# Recognizing a strand-and-loop surface of mouse Dorip1 with a nanobody

A surface that mixes charged side chains, exposed backbone and nonpolar patches sets a binder a problem of compensation: each polar group it covers loses water and needs a new partner. The site considered here, on mouse dopamine receptor-interacting protein 1 (Dorip1), posed that problem across several strands and their neighboring loops. The binder was a 119-residue nanobody (VHH).

Target sequence: MKTLFEEIKASIKNNYNQDRSFWRPVLPWGGVFTIKAGRKAVSCTPLYVEIRLKNTCTIDGFLMLLYVILNENESFPRELSLHFGREFVDCFLYLMDTYSFTTVKLLWIWDKMEKQQYKSEVHKASLVIDLFGNEHDNFTKNLENLMSTIQGSYCSNWHCPTRVQEDQQRTISINPPQEIPHGNLIRLAVDELFCSKIELCEERGCGGLREFSQRVFCHGAPPFVVLNMQHWKPEDLAYVPYYLDLSDHKYLLEGATLFNKEEHHYSAAFQIDGHWMHYDGLRNVNLILLNKPPEFLLLSSLVYIRATEK

Starting nanobody sequence: EVQLVESGGGLVQPGGSLRLSCAASGFQFSHYGMSWVRQAPGKGLEWVATISPEGGFTDYVDSVRGRFTISRDNAKKSLYLQMNSLRAEDTAVYYCAKGWSPGTYFDYRGQGTLVTVSS

The predicted pose of the binder on its target:
């Protein structure tokens, strides 16, 4: 029996050899889960008989990416269990492998999100859960233990009031350089955040030199990283680096999330077996080969996977 | 793979001197602040000294200030701790640490080298 992961890979190969529009192994937008009443609940009528999910695009691309990542390396399920919990990872893989897509979204919502992060209400015997919002609140906020980085810095001036400083980041936000020419701007911006450097101390009246150590991951180099790209233009997708060197570990580009501002809708682009495939759970029933950056889609996040040593 | 190999420990009399060395490999040594930490028998880890990536900053725990000197040679990827005027209270396993802070965060440590100060 093929896993969902093997079916995804086979569909990509088939799409190159033929145009297949009925391919089905991707998460659809939203979802409906029907609740079956237990036999012992004859005298206890459930408050609702189904659960309806709306506006799930903020998590759909990431859930697809997480599934691909967990299948890229035999060690990643174990490593990610340290951060997500063993029961979560086991249940997540089982639900994805059995095409239980609405249930896997419920797993994320109930196990990883807090009630104030989403709206829910009962309407005509349906529990409606609405994930309207953004990727941070609904998904990447829950990666803080995995994504947390720290950079120490040291001022040469003995009298500096902040001789030693720590800059902790709970997520990884990559901002465009202000005065750097076009081209490899994303790589340069990542290096500016991560690499060691020496600058004039910004403390008023100090005048010392501040040395920055290389930025490191607080809990070790994770199996994958998510870079927040909120201030980048759509055309920058064409210049996304294939690999990055983060804290002396090589990371390979796995995918990106994209945002349509006019529709307030997220989609994703995956790099699977060297090919870019566009996922939009609202519009497409399959992955679509991406030949050029989609117009009017903002780059929202980049996802890189840690390269394995041979 | 990050490797930190400490050496130079041994038995020394009070008032004596030792020089500890740490050979580093598997990472860009010159990009990181480095530290020495120690663990006395039955005690927790104690931060001893820190040096910035280019050596423009050094700092020490008060109990060793003026007696110990941290240094580095980026060309040789080596970290050093010159320990003078040793006291019995300096007896510990000394670790070279890849990390930046005189605080609590170190992303890797070596196996350590034992320093015993006893008459």
């Amino acid at each position: 029996m093929k896993t969902l992961f093997e079916e995804i890979k086979a569909s990509i190969k088939n799409n190159y050899n033929q145009d297949r529009s009925f391919w089905r192994p991707v998460l659809p937008w939203g979802g409906v889960f029907t609740i079956k009443a237990g036999r012992k609940a004859v005298s206890c009528t459930p408050l609702y008989v189904e659960i309806r999910l709306k506006n799930t695009c903020t998590i759909d691309g990431f859930l697809m990416l997480l599934y691909v990542i967990l299948n890229e390396n035999e060690s990643f399920p174990r490593e990610l269990s340290l951060h997500f919990g063993r029961e979560f990872v086991d249940c997540f893989l089982y639900l994805m492998d059995t095409y239980s897509f609405t249930t896997v979204k419920l797993l994320w919502i109930w196990d990883k999100m807090e009630k104030q992060q989403y709206k829910s209400e009962v309407h005509k015997a349906s529990l409606v859960i609405d994930l309207f919002g953004n990727e941070h609140d609904n998904f990447t906020k829950n990666l803080e233990n995995l994504m947390s980085t720290i950079q120490g810095s040291y001022c040469s001036n003995w009298h500096c009031p902040t001789r030693v400083q720590e800059d902790q980041q709970r997520t990884i936000s990559i901002n465009p350089p202000q005065e750097i020419p076009h081209g490899n701007l994303i790589r340069l911006a990542v290096d500016e955040l991560f690499c060691s450097k020496i600058e004039l101390c910004e403390e008023r009246g100090c005048g010392g030199l501040r040395e920055f150590s290389q930025r490191v991951f607080c809990h070790g180099a994770p199996p994958f990283v998510v870079l927040n790209m909120q201030h980048w233009k759509p055309e920058d997708l064409a210049y996304v680096p294939y690999y990055l060197d983060l804290s002396d570990h090589k990371y390979l580009l796995e995918g990106a999330t994209l945002f349509n501002k006019e529709e307030h809708h997220y989609s994703a682009a995956f790099q699977i077996d060297g090919h870019w495939m566009h996922y939009d759970g609202l519009r497409n029933v399959n992955l679509i080969l991406l030949n050029k950056p989609p117009e009017f889609l903002l780059l929202s996040s980049l996802v890189y996977i840690r390269a394995t040593e041979k | 793979e990050v490797q930190l190999v400490e050496s130079g420990g041994g038995l020394v009399q009070p008032g004596g001197s030792l020089r500890l060395s740490c050979a580093a490999s598997g990472f860009q040594f010159s990009h990181y602040g480095m530290s020495w930490v120690r663990q006395a028998p039955g005690k927790g880890l104690e931060w001893v000294a820190t040096i910035s990536p280019e050596g423009g900053f050094t700092d020490y725990v008060d109990s060793v200030r003026g007696r110990f000197t941290i240094s580095r040679d980026n060309a040789k990827k080596s970290l050093y701790l010159q320990m003078n005027s040793l006291r019995a209270e300096d007896t510990a396993v000394y670790y070279c640490a890849k990390g930046w802070s005189p605080g609590t965060y170190f992303d890797y440590r070596g196996q350590g080298t034992l320093v015993t100060v006893s008459s």

Nothing was measured in a laboratory: all structures were computed, and each effect was judged from the predicted interface. Residues are numbered sequentially along each chain, not by an antibody scheme.

In the starting model, the nanobody's CDR1 loop lay against target S213, Q214, V216 and D248. CDR2 met target Y154, R163 and E211, while CDR3 reached target I150, G152, Y154 and E166. Each mutant was made from the best design so far, the incumbent, and compared with it.

## 1. P53->L/F57->L

The predicted affinity of P53->L/F57->L was classed as severely compromised. In the starting design, binder P53 had rested against target Y154 and S213, and binder F57 against target Y154, R163 and V164. The mutant could not be placed reliably, so neither leucine had interpretable contacts.

Replacing proline frees the backbone, and replacing phenylalanine removes a flat ring. Either might have unsettled CDR2, but their effects could not be separated. The starting design remained the incumbent.

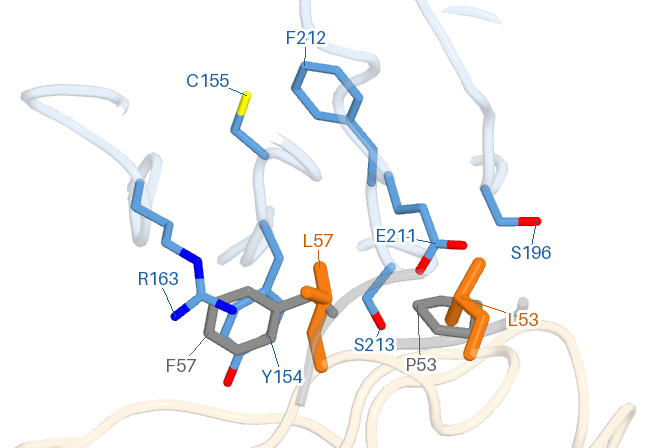
P53->L/F57->L beside target Y154, R163, E211 and S213, with old side chains in gray, new ones in orange and target residues in blue. The close-ups each come from a single predicted structure, whose polar contacts are dashed; some don't hold up in repeat predictions, and the text doesn't count them.

## 2. G33->F/D59->Q

The G33->F/D59->Q change was predicted to hurt binding greatly. The backbone of binder G33 had formed a hydrogen bond to target S213, and binder D59 a salt bridge with target R163. Afterward, no trustworthy arrangement of the complex emerged.

One edit added a large ring where there had been no side chain, and the other removed a complementary charge. The loss could not be assigned to either alone, and the pair was dropped.

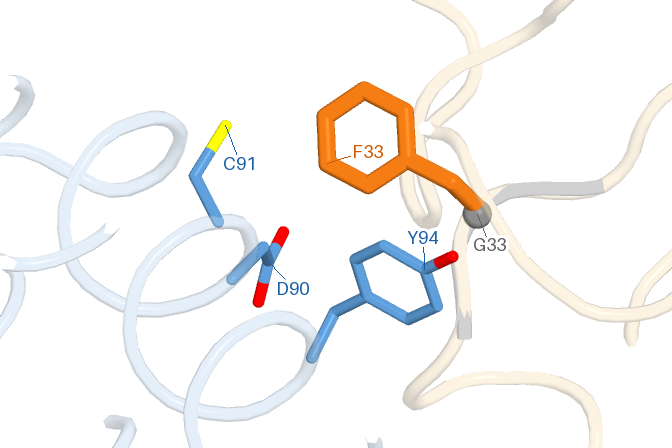
G33->F with target D90, C91 and Y94, the earlier binder superposed on the mutant's pose.

## 3. F57->I/S101->T

In silico, the affinity of F57->I/S101->T improved over that of the incumbent. In CDR2, I57 kept the phenylalanine's contact with target Y154 and exchanged R163 and V164 for S156. In CDR3, S101 had only grazed target Y154 and E166, whereas T101 fitted against G152, Y154, V164 and E166 and hydrogen-bonded to E166.

Nearby, binder W100 gained contact with target E211 and S213. Target Y154 acquired binder D59 as a neighbor but lost S52 and P53, and binder G56 gave up its backbone hydrogen bond to target E211. Threonine's extra methyl group plausibly filled space while its hydroxyl served the carboxylate, although neither edit was tested alone. Both were carried forward.

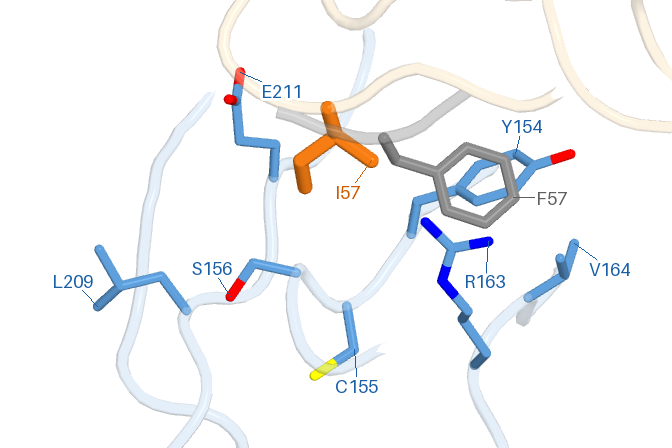
F57->I among target Y154, S156, R163 and V164.

## 4. Y32->H

In the Y32->H mutant, the modelled interaction with the target was greatly weakened. Binder Y32 had lain against target Q214, V216 and D248 and hydrogen-bonded to D248. With histidine, the nanobody's position became too uncertain for contacts to be read.

Histidine is shorter and more polar than tyrosine and might not have spanned the same residues, but the old contacts alone did not establish why the loss was so large. Y32 stayed.

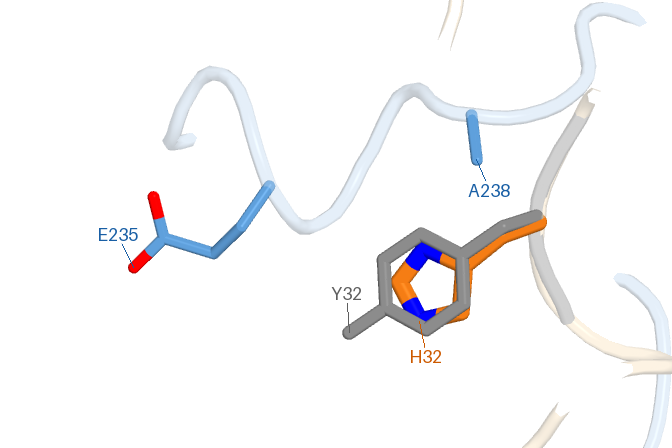
Y32->H with target E235 and A238, the earlier binder overlaid on the mutant's pose.

## 5. T101->R

The prediction marked T101->R as strongly affinity-reducing. Binder T101 had sat among target G152, Y154, V164 and E166, hydrogen-bonded to the glutamate. The arginine mutant had no dependable binding geometry.

A nearby carboxylate can make arginine look attractive, but an ion pair requires room and a suitable approach. The long side chain probably could not fit where threonine had. T101 was retained.

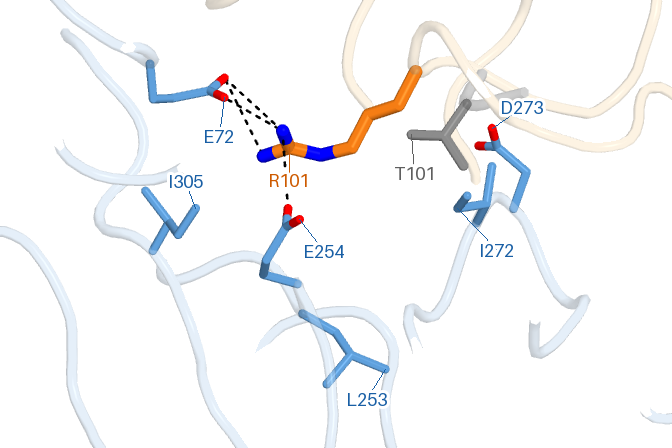
T101->R with target E72, E254, I272 and D273, the earlier binder superposed on the mutant's pose.

## 6. E54->S

The computed affinity of E54->S was classed as improved. Binder E54 had pressed against target E211 while hydrogen-bonding to it through the backbone. S54 preserved the backbone bond and added one from its side chain. Elsewhere, binder H31 settled against target Q214.

The likely explanation was that a carboxylate beside another carboxylate had given way to a small, neutral donor, easing repulsion and supplying a partner at once. This mutant became the incumbent.

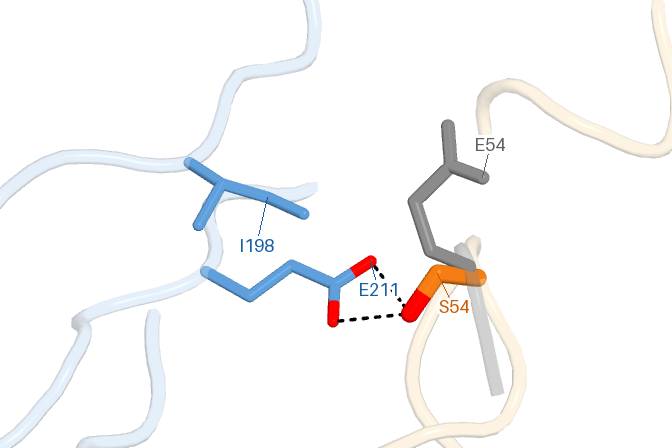
E54->S beside target I198 and E211.

## 7. Y32->Q

The Y32->Q change was predicted to be roughly neutral for binding. Binder Q32 hydrogen-bonded to target Q214, replacing the tyrosine's packing and its bond to target D248. Hydrogen bonds from binder H31 to target Q214 and from binder G33 to target S213 disappeared, while binder W100 gained one to S213. Binder D59 also met target W158, and binder E1 approached the like-charged target E309.

These gains and losses may have balanced. An aromatic ring was evidently dispensable here, so lost tyrosine contacts could not by themselves explain the histidine result. The incumbent kept Y32.

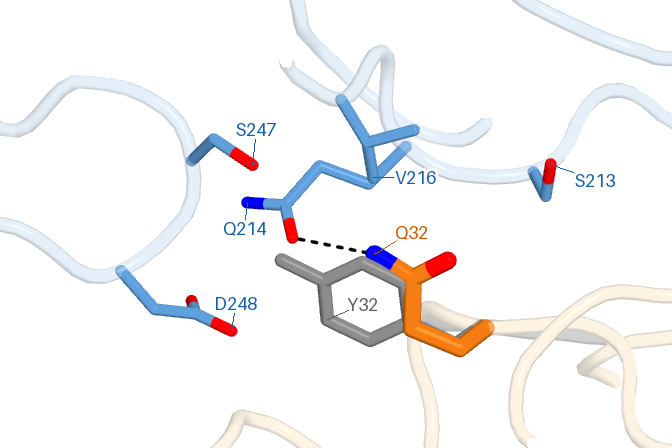
Y32->Q among target S213, Q214, V216 and D248.

## 8. Q28->S

In silico, the affinity of Q28->S was on par with that of the incumbent. Binder Q28 had leaned on target D248 and formed a backbone hydrogen bond to it. Serine kept that bond and replaced the packing with a side-chain hydrogen bond, while binder W100 gained a bond to the backbone of target G152.

A new hydrogen bond may do little more than repay the cost of displacing water, which could explain the even result. The edit was not adopted.

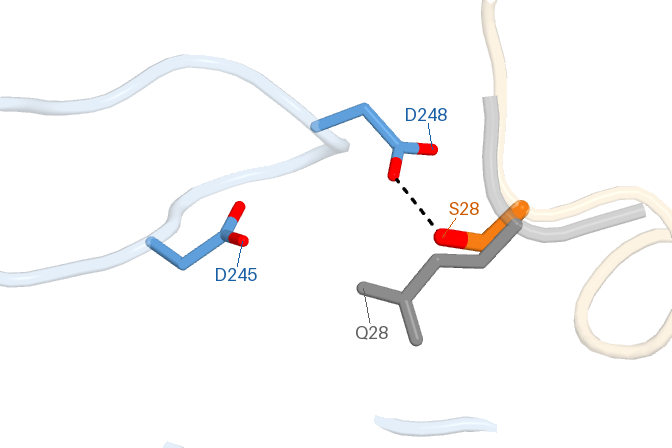
Q28->S near target D245 and D248.

## 9. Q28->V

In the Q28->V mutant, the predicted interaction with the target was preserved. Valine touched target D248 but lacked the glutamine's backbone hydrogen bond. Binder H31 switched a hydrogen bond from target Q214 to D248, and binder Y32 and W100 gained bonds to the backbones of target S247 and G152, respectively.

Neighboring residues thus appeared able to compensate for a nonpolar side chain at this position. The incumbent was unchanged.

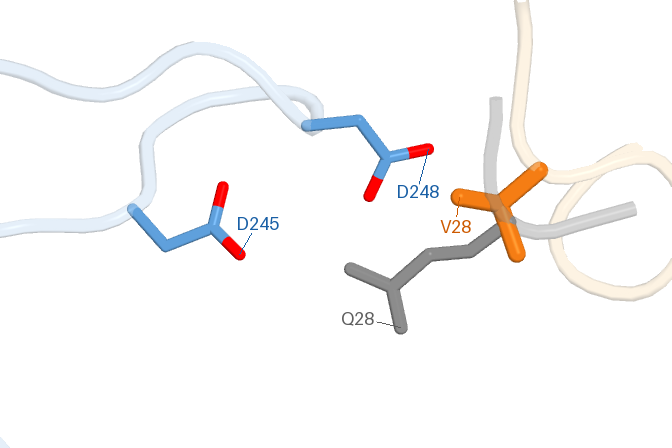
Q28->V near target D245 and D248.

## 10. Q28->T

The prediction marked Q28->T as slightly affinity-enhancing. Like serine, threonine retained the backbone hydrogen bond to target D248 and exchanged the glutamine's packing for a hydroxyl bond.

Neither serine's hydroxyl nor valine's branching had brought a gain. Threonine combines them, and its branch may have helped orient the hydroxyl, but its contacts did not distinguish it from serine. T28 was carried forward on this small margin.

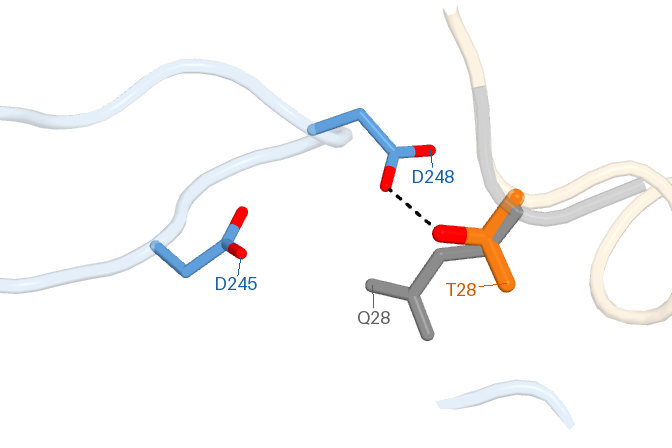
Q28->T near target D245 and D248.

## 11. W100->Y

The modelled affinity of W100->Y was classed as essentially unaltered. Binder W100 had covered target G152, S153, Y154, E211, F212 and S213 and hydrogen-bonded to the G152 backbone. Tyrosine still covered G152, S153, Y154 and S213, but bonded to the E211 backbone instead.

Binder Y32 and T104 gained hydrogen bonds to target S247 and E166, respectively, and binder Y105 met target C218. Either aromatic residue seemed able to lie across these strands and offer a donor to the backbone. W100 remained in the incumbent.

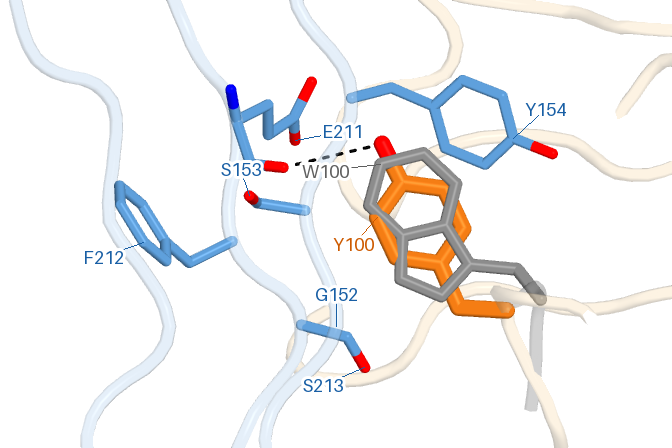
W100->Y with target G152, S153, Y154, E211, F212 and S213.

## 12. P53->S

The P53->S change was predicted to hurt binding severely. Binder P53 had fitted against target E211 and S213, and serine replaced that packing with backbone and side-chain hydrogen bonds to E211. Binder W100 lost target S153 and gained V164, Q165 and E166, while binder Y32 and D59 lost their packing against target D248 and Y154, respectively.

Proline's ring probably supplied both a close fit and a restraint on CDR2 that hydrogen bonds could not replace. This agreed with the first mutant, without proving that L53 had caused that loss. P53 was kept.

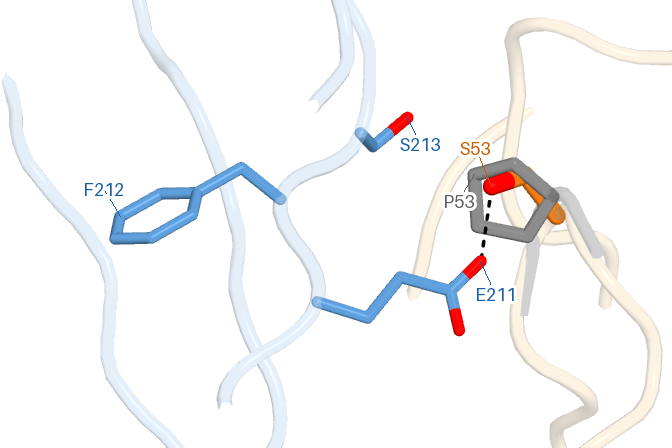
P53->S beside target E211, F212 and S213.

## 13. G33->F/D59->M

In silico, G33->F/D59->M had about the same affinity as the incumbent. Binder F33 preserved the glycine's backbone bond to target S213 and laid its ring against Y154, E211, F212 and S213. Binder M59 lost the aspartate's salt bridge but touched target Y154, W158 and R163. Binder T50 and P53 lost their packing, while I57 reached target E211 and W100 reached target I150 and Q151.

New nonpolar contact may have offset these losses. Phenylalanine could therefore be accommodated at position 33, despite the second mutant's result. Both its partner edit and the background had changed, so the cause of the difference remained open. Neither edit was adopted.

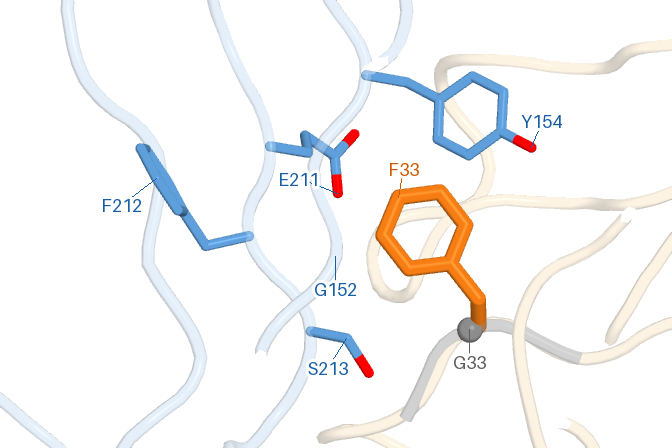
G33->F among target G152, Y154, E211, F212 and S213.

## 14. G33->T

In the G33->T mutant, the computed interaction with the target was preserved. Threonine made the same backbone hydrogen bond to target S213 as glycine. Binder W100 traded its packing with target E211 and S213 for contact with V164 and Q165 and a hydrogen bond to E166, while binder T101 lost touch with target G152.

A bond made through the backbone can survive a change of side chain, and CDR3 apparently adjusted at little net cost. G33 stayed.

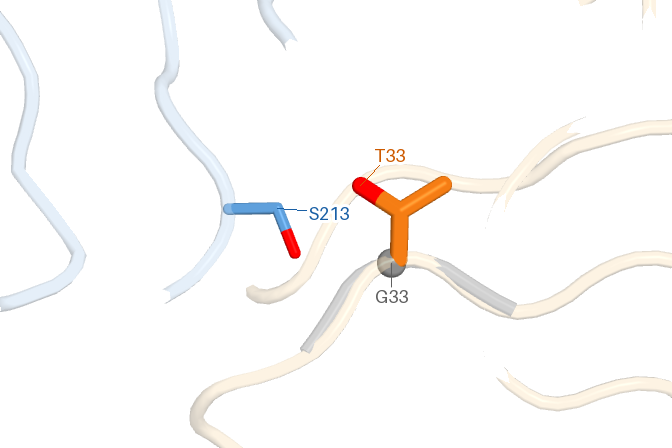
G33->T beside target S213.

## The resulting design and the preferences of the site

The best design in the series was mutant 10, which carried Q28->T/E54->S/F57->I/S101->T. Its predicted binding was far better than that of the start, and its interface was modelled with confidence.

Final nanobody sequence: EVQLVESGGGLVQPGGSLRLSCAASGFTFSHYGMSWVRQAPGKGLEWVATISPSGGITDYVDSVRGRFTISRDNAKKSLYLQMNSLRAEDTAVYYCAKGWTPGTYFDYRGQGTLVTVSS

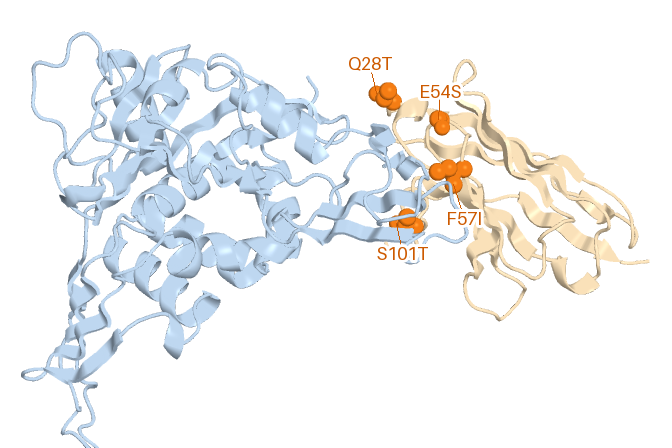
The whole final complex, with the target in pale blue, the binder in pale orange and the side chains that differ from the start as orange spheres.

The predictions favored small hydroxyl-bearing side chains opposite the target's carboxylates: binder S54 at E211, T101 at E166 and, by a slight margin, T28 at D248. Around target Y154, they favored the compact, branched pair I57 and T101, whose benefit was seen only jointly. An aromatic donor at binder position 100, either tryptophan or tyrosine, covered the adjoining strands, and proline was preferred at position 53.

In CDR1, backbone hydrogen bonds from H31 and G33 held target Q214 and S213. Position 32 accepted tyrosine or glutamine, and position 33 glycine or threonine. Binder D59 paired with target R163, although methionine served about as well when accompanied by F33.

The predictions argued against serine at binder position 53, histidine at 32 and arginine at 101, and against the pairs P53->L/F57->L and G33->F/D59->Q in the starting background. Overall, they favored a binder that kept its close packing across the strands and met the acidic residues with short, neutral hydrogen-bond donors.